Student: The target is a bacterial archease domain-containing protein. Where does our antibody Fv sit on it?

Tutor: Across a mixed surface of strands, loops and helices. Every structure and outcome here is computed rather than measured, reflecting how a model judges each variant's interface.

Student: Here is the target: MSFYESIDDITADAGIRVRGSSVEEVICKAILATFNEITNIEVIEPEEEYILEVRSSLPYSLADIINEALVLHESKGFVAKECHVLELKEHLLRVKLKGGRFDPAKNESRLVIKAATYHRLRLEKEDGSYVAEVIFDI

And the starting binder: VH: QVQLVQSGAEVKKPGASVKVSCKASGYTFTYFTMHWVRQAPGQGLEWMGRINPFSGTTKYAPRLQDRVTMTRDTSTSTVYMELSSLRSEDTAVYYCARDNVLGMQYWGQGTTVTVSS VL: DVVMTQSPLSLPVTLGQPASISCKSSQSLLTSSGVNQLNWFQQRPGQSPRRLIYWASNRSSGVPDRFSGSGSGTDFTLKISRVEAEDVGVYYCMQDWRAPFTFGQGTRLEIK

Predicted starting complex, target first:
């Protein structure tokens, strides 16, 4: 998966690392990488759309928005395929997610993710880019 | 509330070193990058570098790279900036500033370093 | 290095009147998502810098709405709609897109 790296730690932590040329790109890559750890998102048809919002600040809002998306997955079987940041301010993150429904008969079951955690959570600037890391509770 | 409290003023001779501290409180120390910025008397602001307090990884301005060292102590939530081989041109106020990903929002009170023979 | 150029460097202004400060960068600060990595800082006499604006146009928490930022790419503007006595100080633009991060020379705002 060229758009992110899986994190494998000696302590068996599961997580993702993403890079991008903007903070919005990194937020969206982190959300999509989370779902790609759950199933192969390449085969998901984007037939459903949701707007999610959290009022926390970065970097905490990155984990919080992923957790809102995971609530959709648990309650509706939603799998995100596309992501757009609609608004990002000091105390607001809004995203639009397009995706489909997980079908256990057709879709690969990879990892069960309970939550994105604040453990080792980071989002920081590099020269001309951003990097984020999110550790999951599995 | 976020606070960054820096060590006191220093007077140094050319060729010496100085180590300035910045103690953070009111937030999770390891989650936010810390920058150092200096301001010579009557001059503008100059970025010196940054440290990631979780990993200890640093990035320095090229002009200072061979003389500056930034470190941190996670047990005391403190970052340090050390500048060696001091010159009179290094006379400045030195600030630490916390980056909230959207920019340097919180600044320390500044530490005056005077380099004179 | 990205060079940040401010104008004017000295800005005397009458209380209650508007003020405008220009900042130009030698390279585009616009990211692929349409965000500009440009900040504005205020430094009151004897104080640490204070961030006013992030991402070219967003006010930081606690900054009065008489401050606004605009611009994109390489050309940016900070405006104060009605200058107050507490606005005296030096204003800096700053890019945090390319290391080393760089500031403009500063604009000294004074009440005349």
């Amino acid at each position: 998966m060229s758009f992110y790296e899986s994190i494998d730690d000696i302590t068996a932590d599961a997580g993702i690392r993403v890079r991008g040329s903007s903070v919005e790109e990194v937020i969206c890559k982190a959300i999509l990488a989370t779902f790609n750890e759950i199933t192969n998102i390449e085969v998901i048809e984007p037939e459903e759309e949701y707007i999610l919002e959290v009022r926390s600040s970065l970097p905490y809002s990155l984990a919080d928005i992923i957790n809102e998306a995971l609530v959709l997955h648990e309650s509706k079987g939603f799998v995100a395929k596309e992501c757009h940041v609609l608004e990002l301010k000091e105390h607001l993150l809004r995203v639009k997610l397009k995706g489909g429904r997980f079908d256990p008969a057709k879709n690969e079951s990879r990892l069960v993710i309970k939550a994105a955690t604040y453990h080792r959570l980071r989002l920081e600037k590099e020269d001309g880019s951003y990097v984020a890391e999110v550790i999951f509770d599995i | 509330q976020v606070q960054l409290v820096q060590s006191g003023a220093e007077v140094k001779k050319p060729g010496a070193s100085v180590k300035v501290s910045c103690k953070a409180s009111g937030y999770t120390f390891t989650y936010f990058t810390m920058h150092w910025v200096r301001q010579a008397p009557g001059q503008g602001l100059e970025w010196m570098g940054r440290i990631n307090p979780f990993s200890g990884t640093t990035k320095y301005a090229p002009r200072l790279q061979d003389r500056v060292t930034m470190t941190r102590d996670t047990s005391t939530s403190t970052v340090y900036m050390e500048l060696s081989s001091l010159r009179s041109e290094d006379t400045a106020v030195y600030y630490c500033a916390r980056d909230n990903v959207l920019g340097m929002q919180y600044w320390g009170q500044g530490t005056t370093v005077t380099v004179s023979s | 290095d990205v060079v940040m150029t401010q104008s004017p460097l000295s800005l005397p202004v009458t209380l209650g009147q508007p003020a405008s400060i220009s900042c130009k960068s030698s390279q585009s600060l616009l990211t692929s998502s349409g965000v500009n990595q440009l900040n504005w800082f205020q430094q009151r006499p004897g104080q640490s810098p204070r961030r006013l604006i992030y991402w070219a146009s967003n006010r930081s928490s606690g900054v009065p709405d008489r401050f606004s930022g605009s611009g994109s790419g390489t050309d940016f503007t900070l405006k104060i709609s009605r200058v107050e006595a507490e606005d005296v100080g030096v204003y800096y633009c700053m890019q945090d897109w390319r290391a080393p991060f760089t500031f403009g020379q500063g604009t000294r705002l004074e009440i005349k």

Tutor: Numbering is sequential along each chain. Binder residues carry HC or LC, for heavy or light chain; the others are the target's. The template is the best design so far.

Student: What's the effect of LC S33R on binding?

Tutor: Negative, as predicted. LC Ser33, in CDR-L1, hydrogen-bonds to Glu24. Arginine might seem a natural partner for that acid, but the variant cannot be placed reliably, so the cause is unclear.

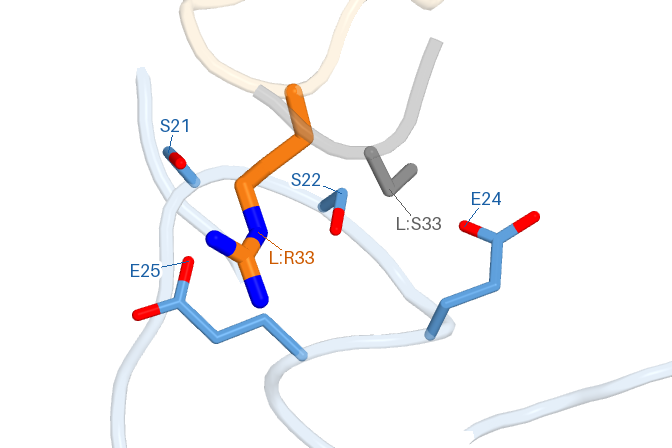
LC S33R, with the old side chain gray, the new one orange, and target Ser21, Ser22, Glu24 and Glu25 blue. Each close-up shows one of several predicted models, with close polar atoms joined by dashes; some don't hold up in repeat predictions, and the text doesn't count them.

Student: True or false: with HC R50K and HC G103W, binding falls below the template's.

Tutor: True, it is predicted to bind less well. HC Arg50 hydrogen-bonds to the Lys125 backbone, while HC Gly103 has no lasting contact. The new pose is uncertain, and neither edit can be singled out.

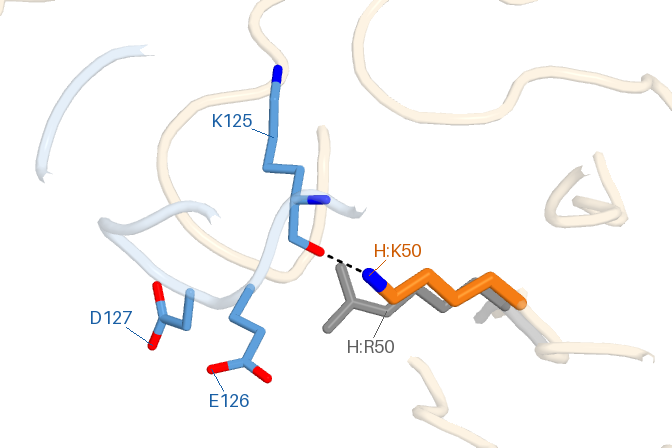
HC R50K beside target Lys125, Glu126 and Asp127.

Student: Would ordering HC Y31I give me a better binder?

Tutor: Yes, a far better one by prediction, and it becomes the template. This CDR-H1 tyrosine lies against Pro59, Tyr60 and Tyr118, hydrogen-bonding to the Tyr118 backbone. Isoleucine keeps the first two and trades Tyr118 for Leu121, while HC Thr28, HC Val101 and HC Leu102 gain packing. A compact hydrophobic group probably lets the loops settle closer.

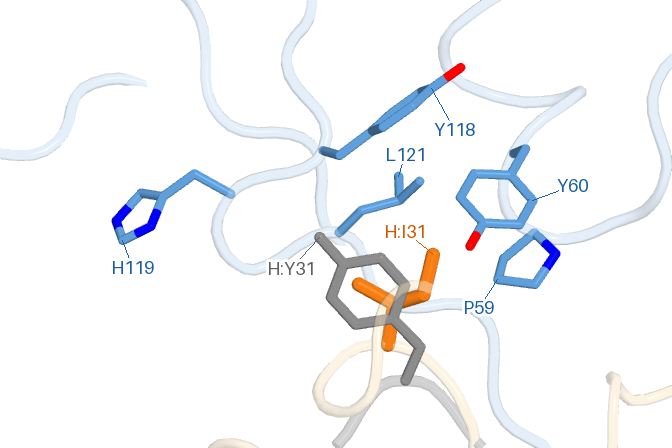
HC Y31I among target Pro59, Tyr60, Tyr118 and Leu121.

Student: Tighter or looser after HC T28E and HC N52D?

Tutor: Far looser, the model says. HC Glu28 stays against Tyr60 but loses threonine's side-chain hydrogen bond. In CDR-H2, HC Asn52 hydrogen-bonds to Glu124; aspartate puts a negative charge there instead. Repulsion may outweigh its new salt bridge with Arg122.

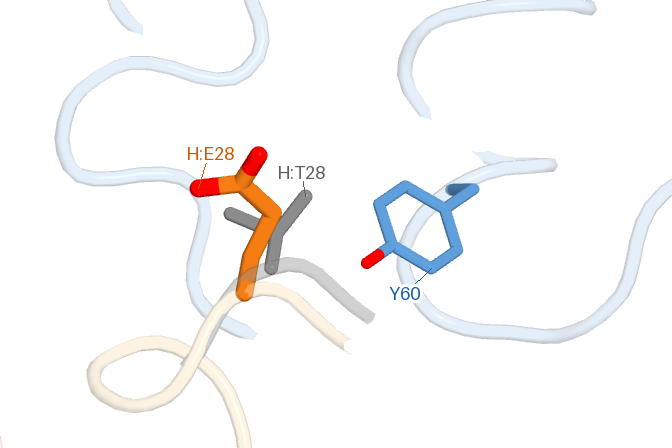
HC T28E beside target Tyr60.

Student: If the binder carried HC F54W and LC D96E, would binding get stronger?

Tutor: No, predicted binding stays about the same, so the template stands. HC Trp54 rests on Arg120, as phenylalanine does, but leaves His119. LC Glu96 preserves aspartate's salt bridge and backbone hydrogen bond with Lys125. Both edits largely conserve the chemistry.

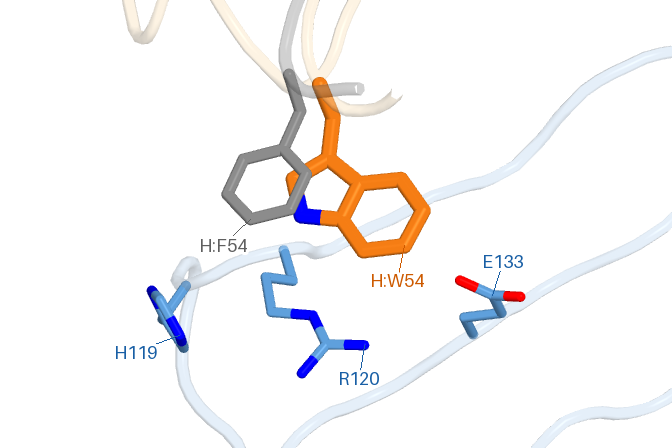
HC F54W near target His119, Arg120 and Glu133.

Student: Tell me if LC Q37Y with LC A99Y compromises binding.

Tutor: It doesn't; predicted binding strengthens, and both join the template. LC Gln37 hydrogen-bonds to Lys125 and Tyr130; tyrosine keeps the Tyr130 bond and packs against both. LC Ala99 only grazes Asp127, whereas tyrosine covers Glu126 and Asp127, its backbone bonding to the latter. The added surface plausibly helps, though the round doesn't separate the edits.

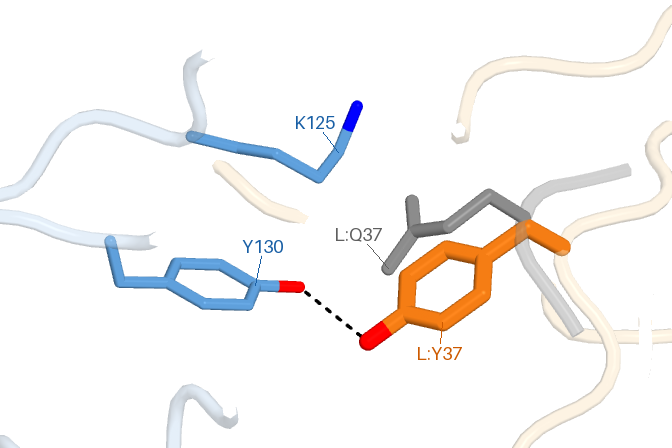
LC Q37Y beside target Lys125 and Tyr130.

Student: What's the effect of HC F54W with LC W97N?

Tutor: Negative, in the model. LC Trp97, in CDR-L3, lies on Gly128, and their backbones hydrogen-bond. Asparagine loses both contacts, bonding through its backbone to Lys125 instead. HC Trp54 keeps Arg120 and adds His119; given its earlier neutral round, suspicion falls on the LC edit.

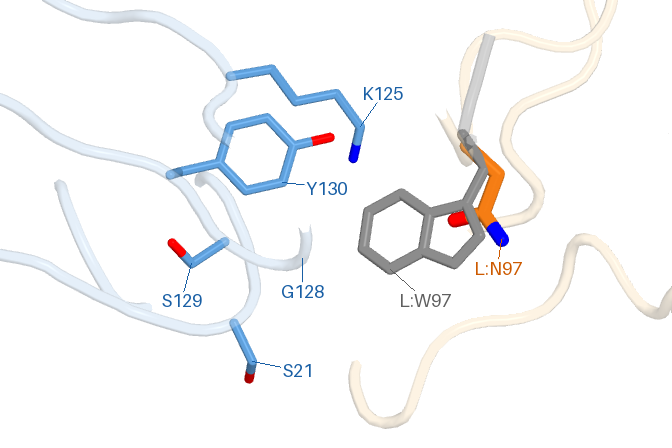
LC W97N near target Lys125, Gly128 and Tyr130.

Student: True or false: with HC Y27K and HC N52D, binding falls below the template's.

Tutor: True, far below, by prediction. HC Tyr27 only brushes Tyr60, and lysine makes no stable contact. HC Asp52 again replaces a hydrogen bond with like charge beside Glu124. Two large losses implicate it, though it never appears alone.

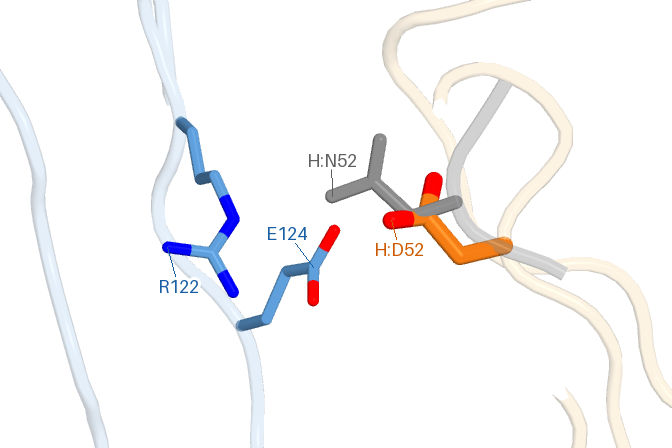
HC N52D beside target Arg122 and Glu124.

Student: Would ordering HC R50K with LC R98S give me a better binder?

Tutor: No, a worse one is expected. HC Arg50 now pairs with Glu126; lysine switches to Glu124 and the Lys125 backbone. Serine gives up LC Arg98's salt bridge with Asp127, and neighbouring LC Trp97 loses its backbone bond. Either edit could be responsible.

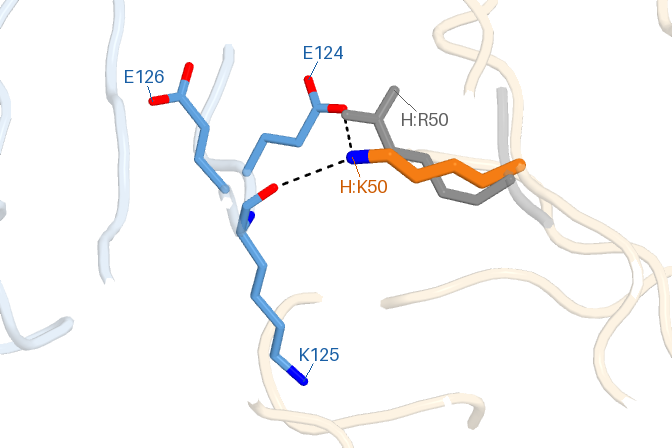
HC R50K beside target Glu124, Lys125 and Glu126.

Student: Tighter or looser after LC W97Y?

Tutor: Looser, as modelled. Tyrosine keeps both of tryptophan's Gly128 contacts, so those don't explain it. The cost may be indirect: LC Arg98 loses Asp127 and HC Thr33 loses Glu124, although other polar contacts form.

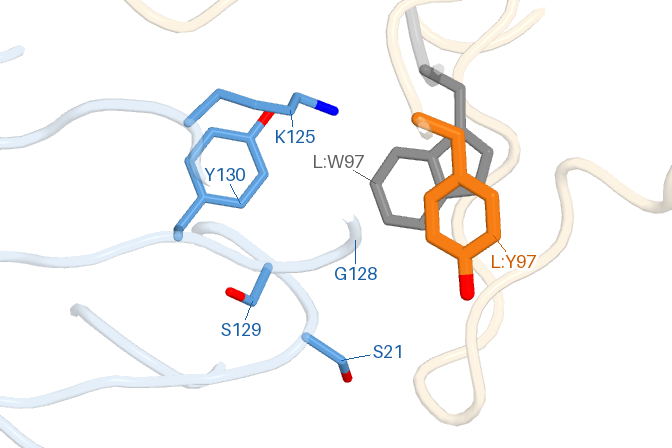
LC W97Y near target Lys125, Gly128 and Tyr130.

Student: If the binder carried HC R50Y, would binding get stronger?

Tutor: No, it is predicted to weaken sharply. The Glu126 salt bridge disappears, tyrosine scarcely reaches Lys125, and HC Leu102 comes off Leu58. A neutral ring seems a poor substitute for a flexible cation beside this acidic stretch.

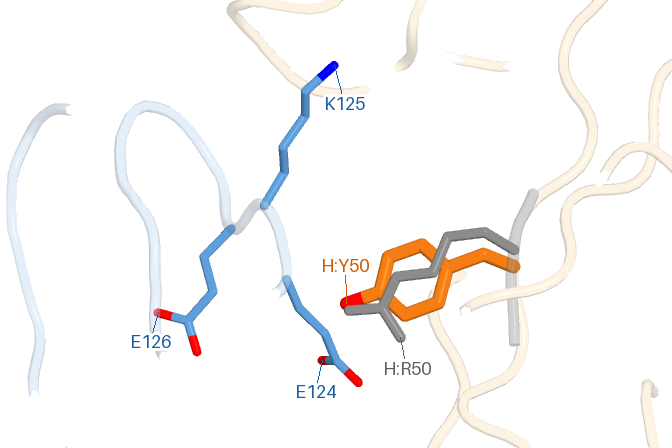
HC R50Y beside target Glu124, Lys125 and Glu126.

Student: Tell me if HC N100K with LC R98N compromises binding.

Tutor: Yes, predicted binding is badly compromised. HC Asn100, in CDR-H3, lightly touches Leu58 and Glu90, while LC Arg98 pairs with Asp127. Asparagine cannot supply that charge, but without a trustworthy pose the explanation stays open.

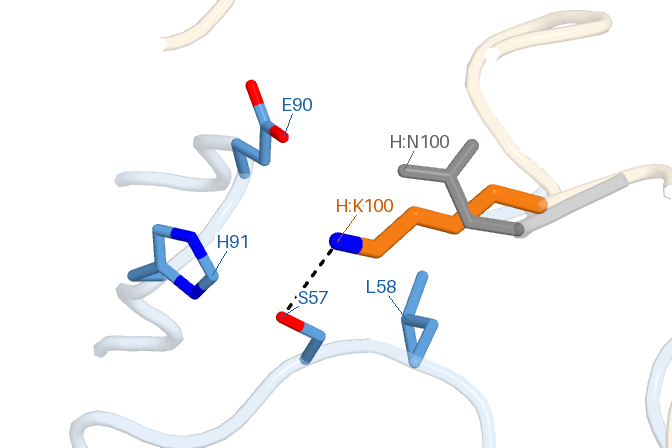
HC N100K near target Leu58, Glu90 and His91.

Student: What's the effect of HC T33N with HC R50Y?

Tutor: Strongly negative, by prediction. HC Asn33 keeps threonine's hydrogen bond to Glu124, but HC Tyr50 again forfeits the Glu126 salt bridge. Since HC R50Y alone costs heavily, it probably explains this too.

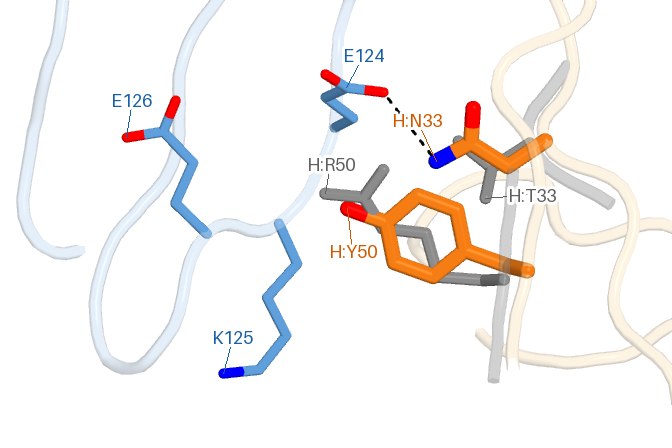
HC T33N and HC R50Y beside target Glu124, Lys125 and Glu126.

Student: True or false: with HC S55Y and LC V35D, binding falls below the template's.

Tutor: False; it is predicted to bind better, and both enter the template. Neither old residue holds a steady contact. HC Tyr55, in CDR-H2, hydrogen-bonds to Arg120 and Glu133 and lies against Arg122 and Glu133. LC Asp35 lands near the like-charged Glu24, so tyrosine seems the likelier contributor, though nothing isolates it.

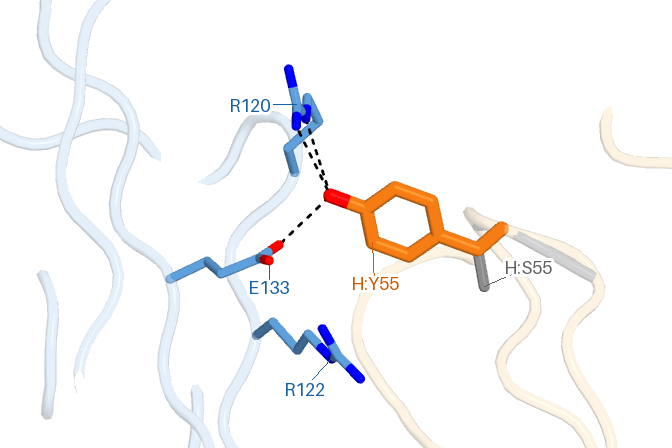
HC S55Y among target Arg120, Arg122 and Glu133.

Student: Would ordering HC Y27M with LC S33K give me a better binder?

Tutor: No, an equivalent one in the model, so the template stays. Methionine skims Tyr60 as tyrosine does. LC Lys33 packs against Ser22 and Glu24, which serine now hardly reaches, but forms no salt bridge, and LC Trp97 loses its backbone bond. These changes may cancel.

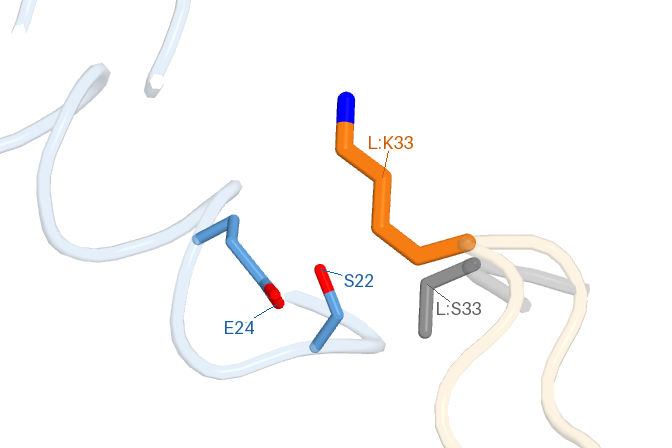
LC S33K beside target Ser22 and Glu24.

Student: Tighter or looser after HC I31G and LC W97F?

Tutor: Far looser, as computed. Glycine removes isoleucine's packing against Pro59, Tyr60 and Leu121, and HC Val101 leaves Leu58 and Pro59. LC Phe97 trades the Gly128 contacts for a backbone bond to Lys125. Both edits may contribute.

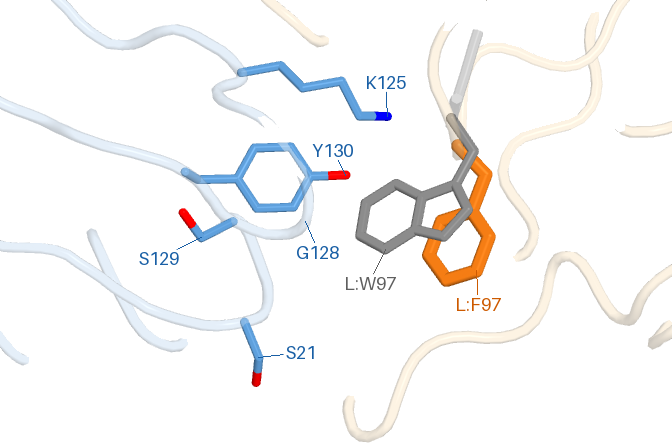
LC W97F near target Lys125, Gly128 and Tyr130.

Student: Which design ranks highest overall?

Tutor: The one carrying HC Y31I, HC S55Y, LC V35D, LC Q37Y and LC A99Y. It is predicted to bind far better than the start, with a confidently modelled interface.

Its sequence: VH: QVQLVQSGAEVKKPGASVKVSCKASGYTFTIFTMHWVRQAPGQGLEWMGRINPFYGTTKYAPRLQDRVTMTRDTSTSTVYMELSSLRSEDTAVYYCARDNVLGMQYWGQGTTVTVSS VL: DVVMTQSPLSLPVTLGQPASISCKSSQSLLTSSGDNYLNWFQQRPGQSPRRLIYWASNRSSGVPDRFSGSGSGTDFTLKISRVEAEDVGVYYCMQDWRYPFTFGQGTRLEIK

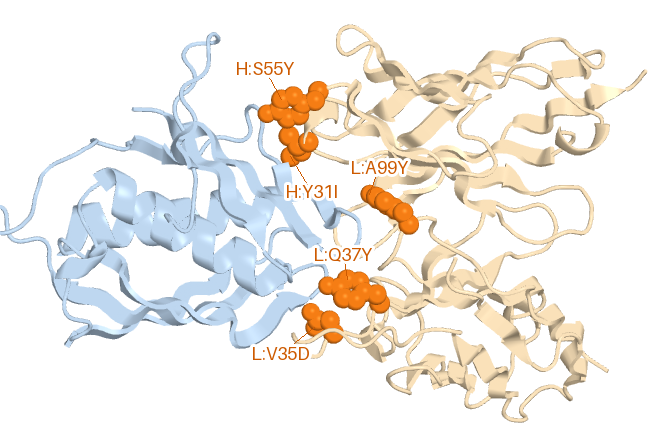
The final complex, target pale blue and binder pale orange, with side chains that differ from the start as orange spheres.

Student: So what does this target want from a binder?

Tutor: The predictions favor a compact hydrophobic side chain, HC Ile31, against Pro59, Tyr60 and Leu121, with HC Val101 and HC Leu102 covering Leu58. Along the acidic stretch from Glu124 to Asp127, they favor neutral hydrogen bonding from HC Thr33 and HC Asn52, and positive charge from HC Arg50 and LC Arg98. An acid at LC 96 meets Lys125, and LC Arg51 pairs with Glu90, though no round tests the latter.

They also favor tryptophan at LC 97 over Gly128, and designs with tyrosines at LC 37, LC 99 and HC 55, each introduced in a paired edit. They argue against tyrosine at HC 50 or LC 97 and, less directly, against aspartate at HC 52, glycine at HC 31 and removing the charge at LC 98.